The target is a ribbon-helix-helix protein CopG domain-containing protein from Sphingomonadales.

Target sequence: MSNEKPSPGRKLKRISVSLQEDQYIGLEEIAEDMGIGLSDAAREAINSYLLKEHWGNTVGKLAEAEIAKGLTNEAVLEKVLAKFPHAKTSRESIAWYRSMMRRDDPTIPTDREARVRTEG

Starting minibinder: MSKKEKLREFAKEVVAYLKNGEKPEDWSDEALESFSELFKKIAEKIKGKSDEEAVKIALKEMYKKGFFQ

The predicted pose of the binder on its target:
Amino acid sequence: MSNEKPSPGRKLKRISVSLQEDQYIGLEEIAEDMGIGLSDAAREAINSYLLKEHWGNTVGKLAEAEIAKGLTNEAVLEKVLAKFPHAKTSRESIAWYRSMMRRDDPTIPTDREARVRTEG
Amino acid sequence: MSKKEKLREFAKEVVAYLKNGEKPEDWSDEALESFSELFKKIAEKIKGKSDEEAVKIALKEMYKKGFFQ
């Protein structure tokens, strides 16, 4: 008996939608500007709506709040994925949020400073 | 500055760093360590690309890592 849990090769479900012309053009522009596919742009728009409307906060707002509390990047990532289990959030994206916050507010701790406080 | 603008500016910074060694002053050594795997992948893909193409490649890799959320 295998110890490995089969990993489905996809998590995507398909639906068909008709878009208004300005919606379609807008998604094409975003896709081109951001260097992502049209489907990726559409998926992110849906994710943004669902996160805003169902959870009251975005992934970014949660990440920023936990960073400001002094958590390490790893601890922040754990909290984000616990609340938003389908998020693509990664160590790199948390590090980016921290870097952007530190540009505006140098009292925000580095990951190393947060680790010392937590671990050490 | 909007999140979209911040993402594009970061992507431009990454390309400038990987192509020309231009590191922004506010990137700590620990931040660079956190980005190391992302930057390796971007660096491989931007070889021989224009800056405009390289920025789009960087944005795509960032998207895969959840930066757009």

All structures and outcomes here are computed from predicted models of the binding interface, not measured.

## Candidate 1

Problem: What happens when A31T adds a small polar side chain to the binder's second helix?

Solution: A31T is predicted to improve binding and becomes the working design. Both residues only graze target S99, so local contacts do not explain the gain. Elsewhere, binder K3 gains a salt bridge to target E64 but loses its contact with W96 and hydrogen bond to Y97, while binder L7 leaves target M34.

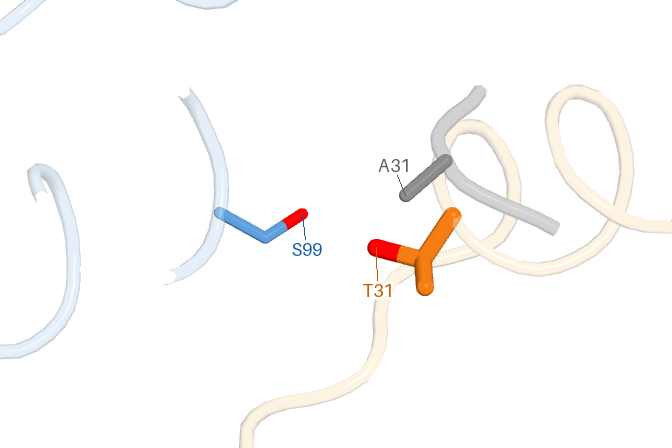
A31T beside target S99, with the old side chain gray, the new one orange and the target blue. Throughout, dashed lines are the polar contacts of just the one model drawn; the description keeps to bonds found in a majority of the models.

## Candidate 2

Problem: How does the binder fare with F10H+E13A in its first helix?

Solution: F10H+E13A scores far below the working design. Histidine still lies against target W96, but is smaller and more polar than phenylalanine. Alanine gives up the salt bridge to target R103, and binder K3 and K6 lose contacts too. Either mutation could be responsible.

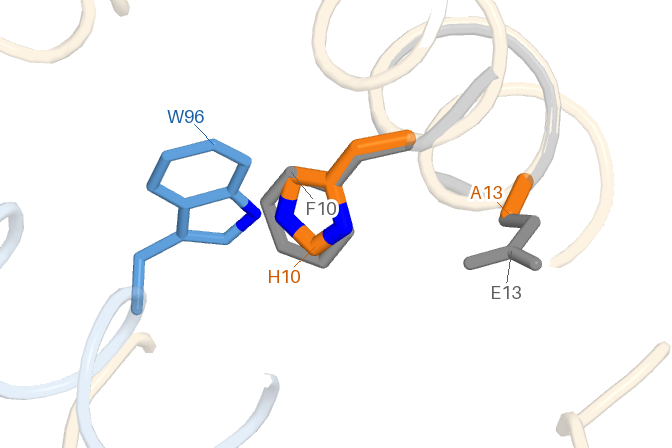
F10H+E13A with target W96, the old binder laid onto the new pose.

## Candidate 3

Problem: What follows from D26Y+T31K, in a binder loop and the helix after it?

Solution: D26Y+T31K is expected to reduce affinity sharply, and the binder cannot be placed reliably. Tyrosine removes the charge that paired with target R103, while lysine adds positive charge near target S99. Both plausibly suit this arginine-rich area poorly.

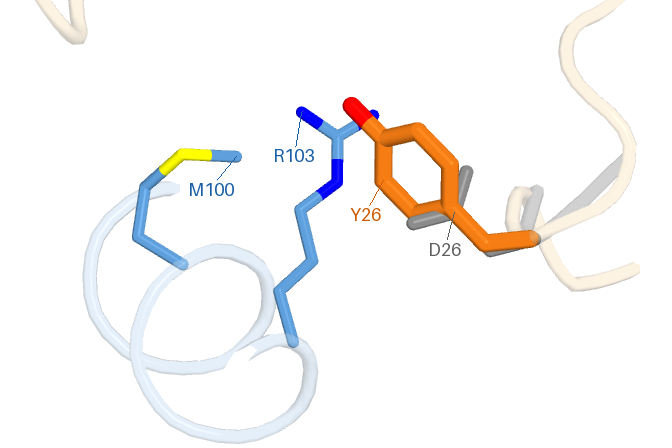
D26Y with target M100 and R103, the variant laid onto the earlier design's pose.

## Candidate 4

Problem: What does M62F+F68P do in the binder's third helix and tail?

Solution: M62F+F68P is expected to enhance affinity, and both mutations are carried forward. Proline rests against target W96 and Y97, whereas F68 had no stable contact in the working design. Position 62 makes no lasting contact with either side chain. Proline may stiffen the tail, or phenylalanine may support the binder's fold; this pair cannot separate them.

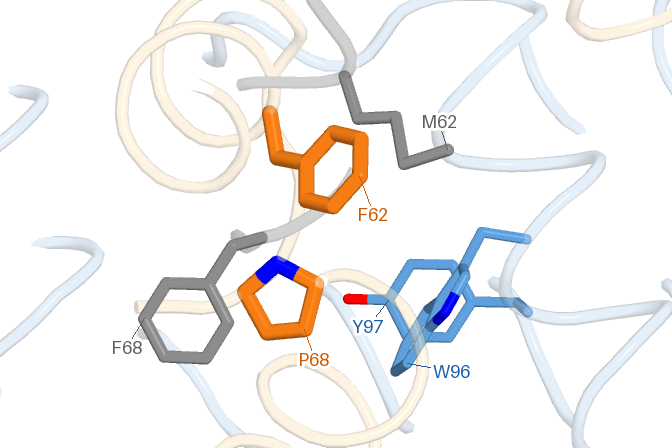
M62F+F68P with target W96 and Y97.

## Candidate 5

Problem: Where does P24W+K64Q, in a binder loop and the third helix, rank?

Solution: P24W+K64Q scores below the working design. Position 24 loses a faint contact with target R103, and position 64 still just brushes target K88. These small differences explain little, though losing proline might loosen the loop carrying binder D26.

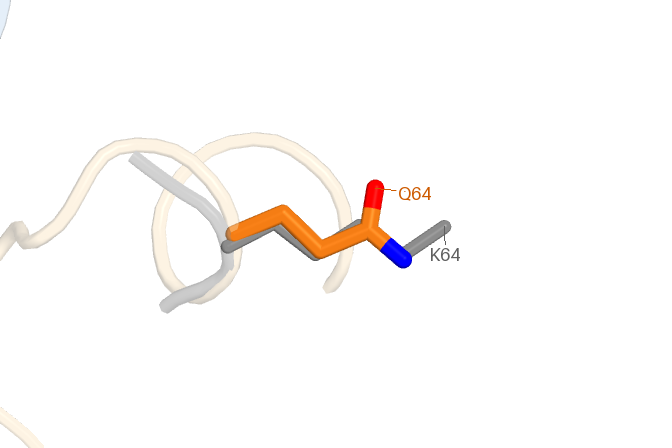
K64Q, with no target residue close enough to be drawn.

## Candidate 6

Problem: What is the effect of giving the binder's tail glycine a side chain with G66Q?

Solution: G66Q is predicted to impair binding. Glutamine settles against target K88 and T89, which glycine only skimmed, but the backbone of binder K65 loses its hydrogen bonds to target S90 and S93. Glycine probably permits a backbone shape that positions its neighbor for those bonds.

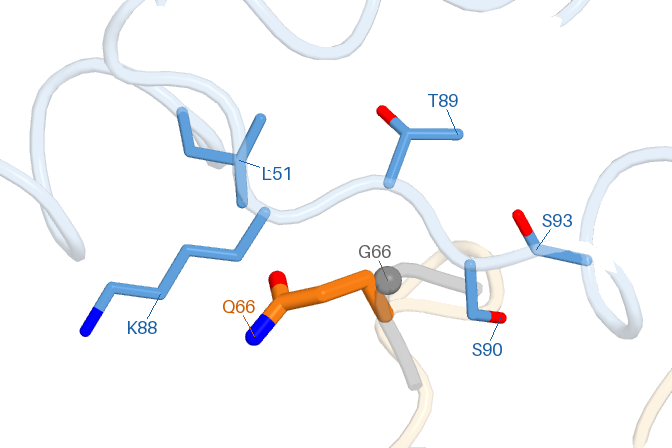
G66Q among target K88, T89, S90 and S93.

## Candidate 7

Problem: How do the charge changes of K6E+E13Q play out in the binder's first helix?

Solution: Affinity is expected to fall with K6E+E13Q. Position 6 stays against target W96 and M100, but exchanges a salt bridge to target D104 for one to R103. Binder Q13 loses the bridge that glutamate made to R103. The new pairing apparently does not repay the losses.

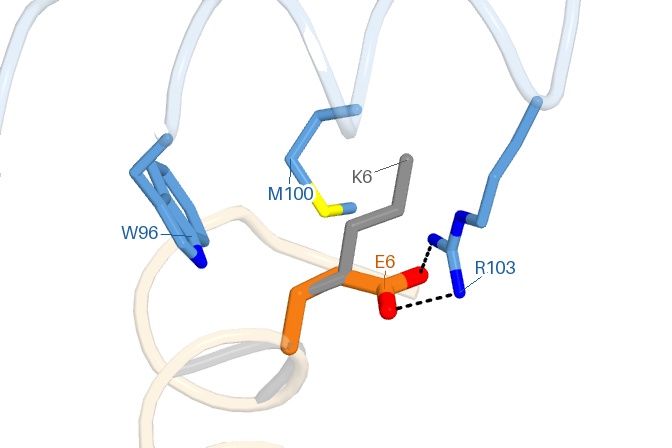
K6E with target W96, M100 and R103, the old binder laid onto the new pose.

## Candidate 8

Problem: What happens when P68G removes the proline ring from the binder's tail?

Solution: P68G scores about level with the working design, which keeps its proline. Contact with target W96 and Y97 becomes faint, and binder K6 leaves W96. The backbone of binder Q69 gains a hydrogen bond to target Y97, which may compensate.

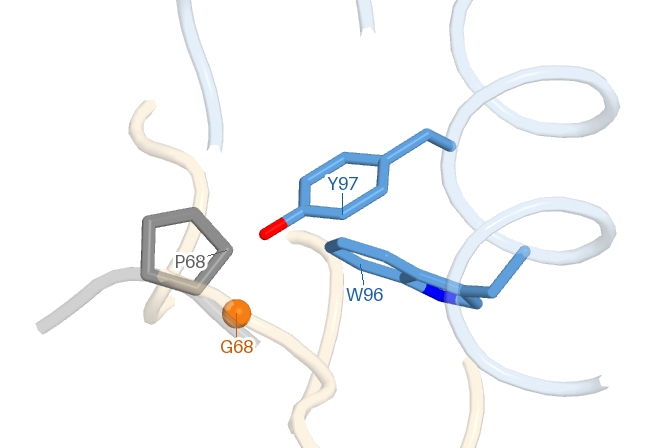
P68G beside target W96 and Y97.

## Candidate 9

Problem: How does E30W+Y63Q, in the binder's second and third helices, compare?

Solution: E30W+Y63Q is predicted to impair binding. Glutamate lay along target T110, D111 and R112, hydrogen bonding to the backbone of the latter two and forming a salt bridge with R112. Tryptophan retains only the T110 contact. Position 63 has no stable contact before or after, making position 30 the likelier cause.

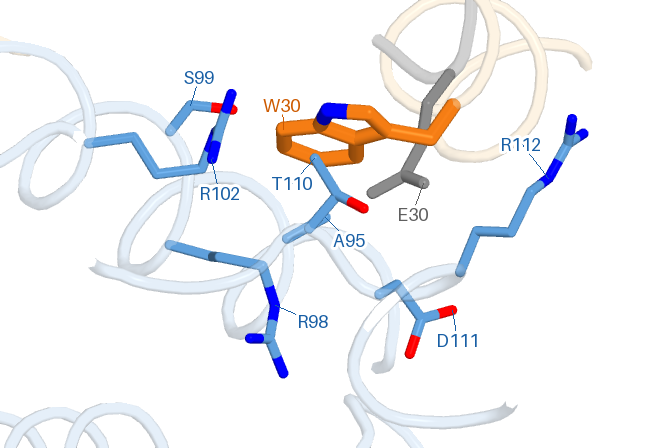
E30W with target residues including T110, D111 and R112.

## Candidate 10

Problem: What comes of S28T+E30D, around the start of the binder's second helix?

Solution: S28T+E30D scores above the working design and replaces it. Threonine makes a new, light contact with target R102. Aspartate keeps the hydrogen bonds to the backbone of target D111 and R112, although it loses the R112 salt bridge and sits near the like charge of D111. Binder K65 gains a salt bridge to target E92. These mixed changes single out neither mutation.

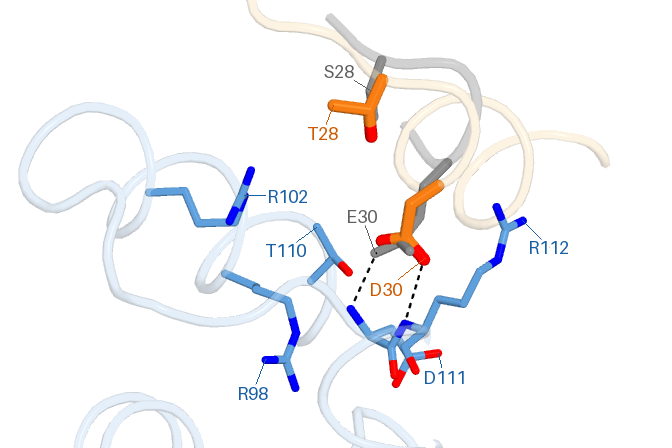
S28T+E30D with target R102, T110, D111 and R112.

## Candidate 11

Problem: What does D30P+K65R do in the binder's second and third helices?

Solution: D30P+K65R is expected to reduce affinity. Proline touches target T110 and R112 but lacks aspartate's hydrogen bonds to the target backbone. Arginine preserves position 65's backbone bonds to target S90 and S93, yet loses the E92 salt bridge. Keeping a charge does not guarantee keeping its pairing.

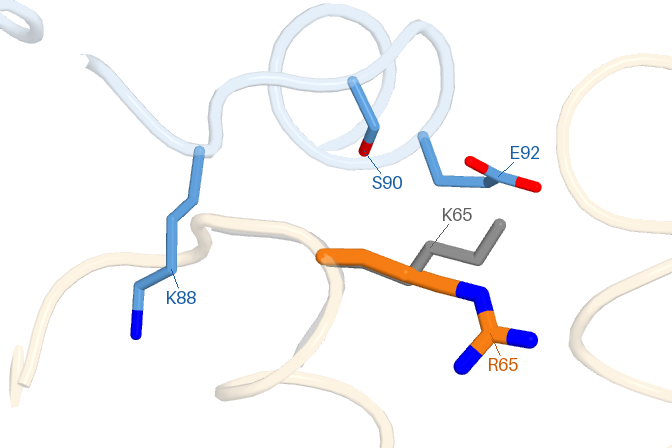
K65R with target K88, S90 and E92.

## Candidate 12

Problem: How does the binder respond to K3G+F67I, near its two ends?

Solution: K3G+F67I is predicted to impair binding severely. Glycine loses the salt bridge to target E64 and most contact with W96 and Y97. Isoleucine still meets target E92 and W96 but no longer S93, and binder K65 loses its backbone-to-backbone bond with target S90 and its bridge to E92. New contacts from binder Y63 and G66 apparently cannot compensate.

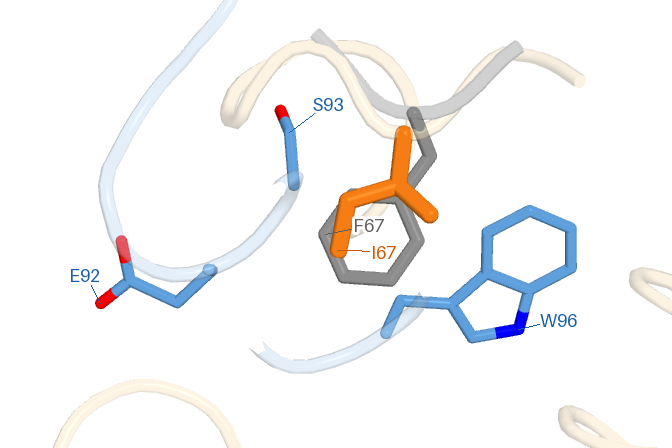
F67I with target E92, S93 and W96, the old binder laid onto the new pose.

## Candidate 13

Problem: Where does F10I+F67L rank, with aliphatic side chains in the binder's first helix and tail?

Solution: F10I+F67L scores far below the working design, and no dependable bound arrangement emerges. Both phenylalanines lay against target W96. Their replacements are still hydrophobic, which suggests that ring size or flatness matters at one or both positions.

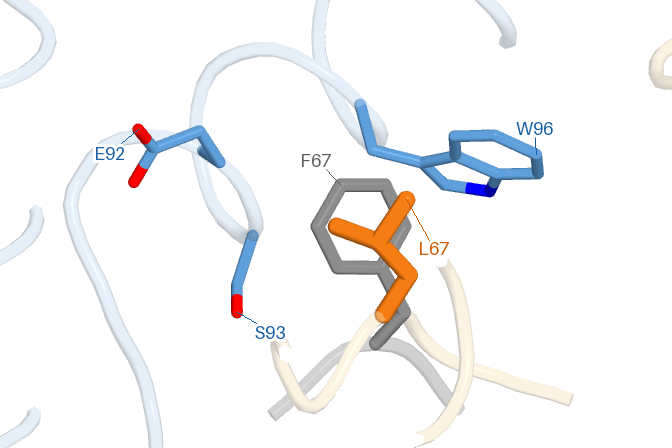
F67L with target E92, S93 and W96.

## Candidate 14

Problem: What is the result of F62M+P68G in the binder's third helix and tail?

Solution: F62M+P68G is expected to reduce affinity. The contacts shift as they did for P68G alone, with less packing against target W96 and Y97 and a new hydrogen bond from binder Q69. Since P68G was neutral in an earlier working design, suspicion falls on F62M. Position 62 has no persistent target contact, so phenylalanine may help from within the binder.

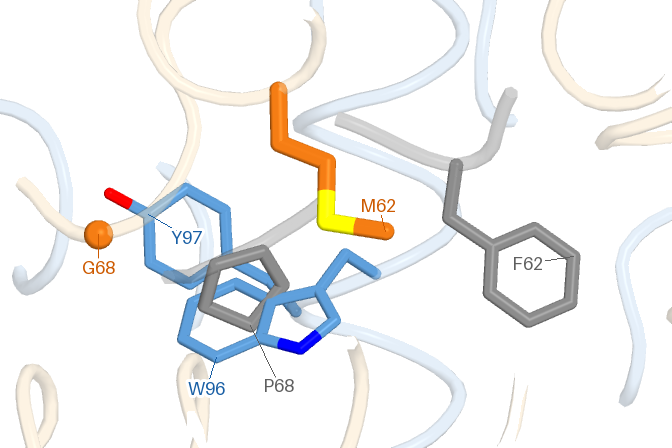
F62M+P68G with target W96 and Y97.

## Candidate 15

Problem: How does D30R+G66L fare in the binder's second helix and tail?

Solution: A large loss of affinity is predicted for D30R+G66L, with the binder's placement left uncertain. Arginine replaces an acid that bonded to the backbone of target D111 and R112. Leucine may distort the tail as glutamine seemed to, but neither explanation can be checked against new contacts.

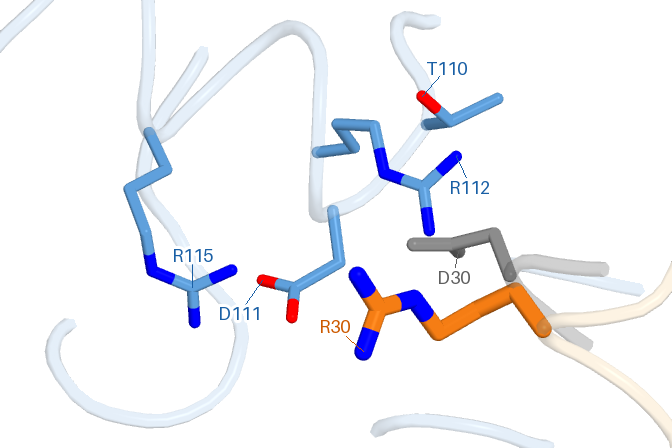
D30R with target T110, D111, R112 and R115.

## Candidate 16

Problem: What does G66Q do now that the binder carries T28 and D30?

Solution: G66Q again scores below the working design. Glutamine leans on target K88, and binder K65 once more loses backbone hydrogen bonds to target S90 and S93. The repeat supports the idea that backbone geometry here outweighs added side-chain contact.

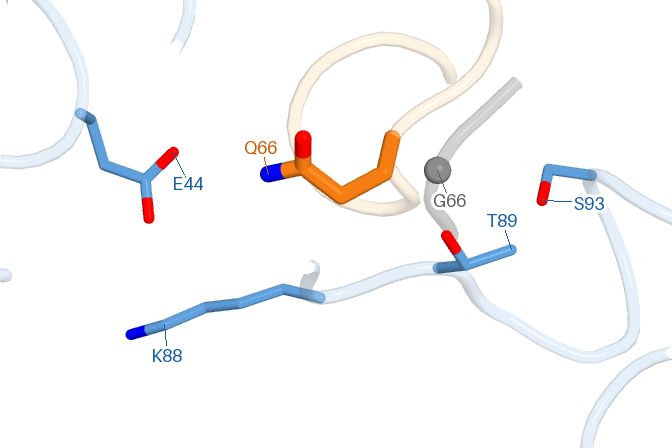
G66Q with target E44, K88, T89 and S93.

## Candidate 17

Problem: What happens when F10V+F67V puts valines in the binder's first helix and tail?

Solution: F10V+F67V is predicted to impair binding greatly, and yields no trustworthy model of the complex. Short, branched valines probably cannot cover target W96 as the rings did, echoing F10I+F67L.

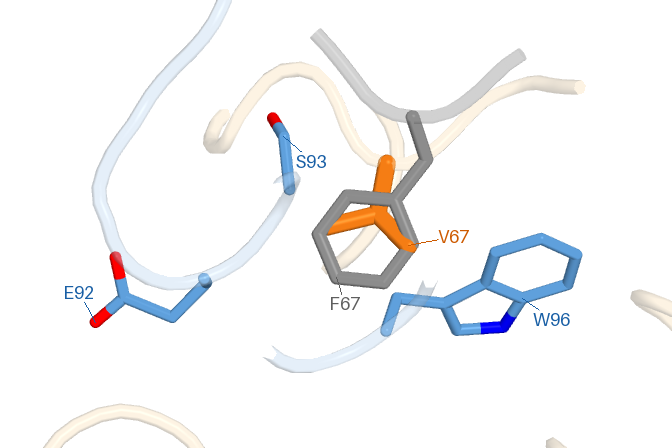
F67V with target E92, S93 and W96.

## Candidate 18

Problem: How does F10M+D26Q, in the binder's first helix and the following loop, compare?

Solution: F10M+D26Q scores far below the working design. Methionine still reaches target W96 and glutamine still lies against target R103, but the aromatic ring and the salt bridge are gone. Either loss, or both, could account for the drop.

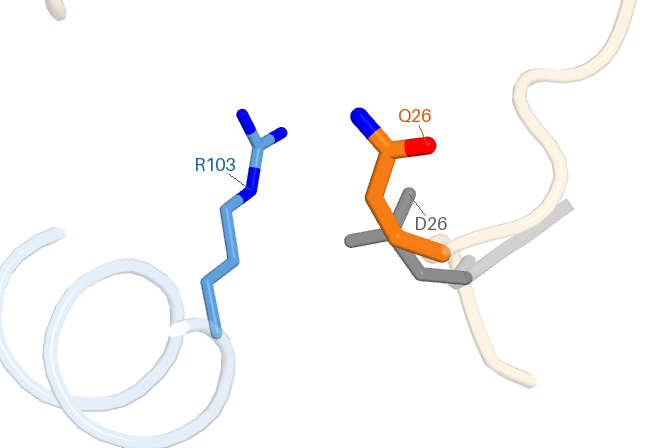
D26Q with target R103, the old binder laid onto the new pose.

## The best design

Candidate 10 ranks highest, carrying S28T+E30D+A31T+M62F+F68P. It scores far above the starting design, and its interface is predicted with confidence.

Final sequence: MSKKEKLREFAKEVVAYLKNGEKPEDWTDDTLESFSELFKKIAEKIKGKSDEEAVKIALKEFYKKGFPQ

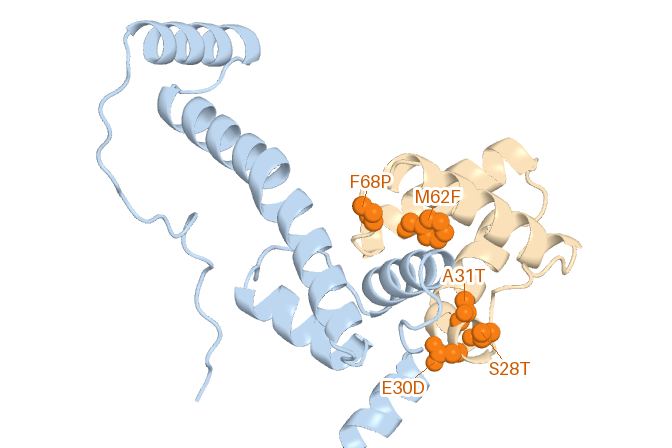
The final complex, with the target pale blue, the binder pale orange and side chains that differ from the start as orange spheres.

## What the predictions favor

The modelled interface centers on target W96, surrounded by binder K3, K6, L7, F10, F35, F67 and P68. The predictions favor phenylalanine at binder positions 10 and 67. Every candidate replacing either scores far lower, even with another hydrophobic residue, although each carries a second mutation.

Around this center, they favor complementary charges: binder K3 with target E64, binder K6 with target D104, binder E13 and D26 with target R103, and binder K65 with target E92. Candidates that remove these pairings score lower, again always with two mutations at once.

Two target loops offer hydrogen bonds. Binder position 30 does best with an acid bonding to the backbone of target D111 and R112, while candidates with tryptophan, proline or arginine there fall behind. Glycine at binder position 66 appears to let K65 bond to target S90 and S93, so bulk there is best avoided.

Finally, the predictions favor binder T31 over alanine and probably F62 over methionine, despite little direct target contact, while position 68 accepts glycine about as well as proline.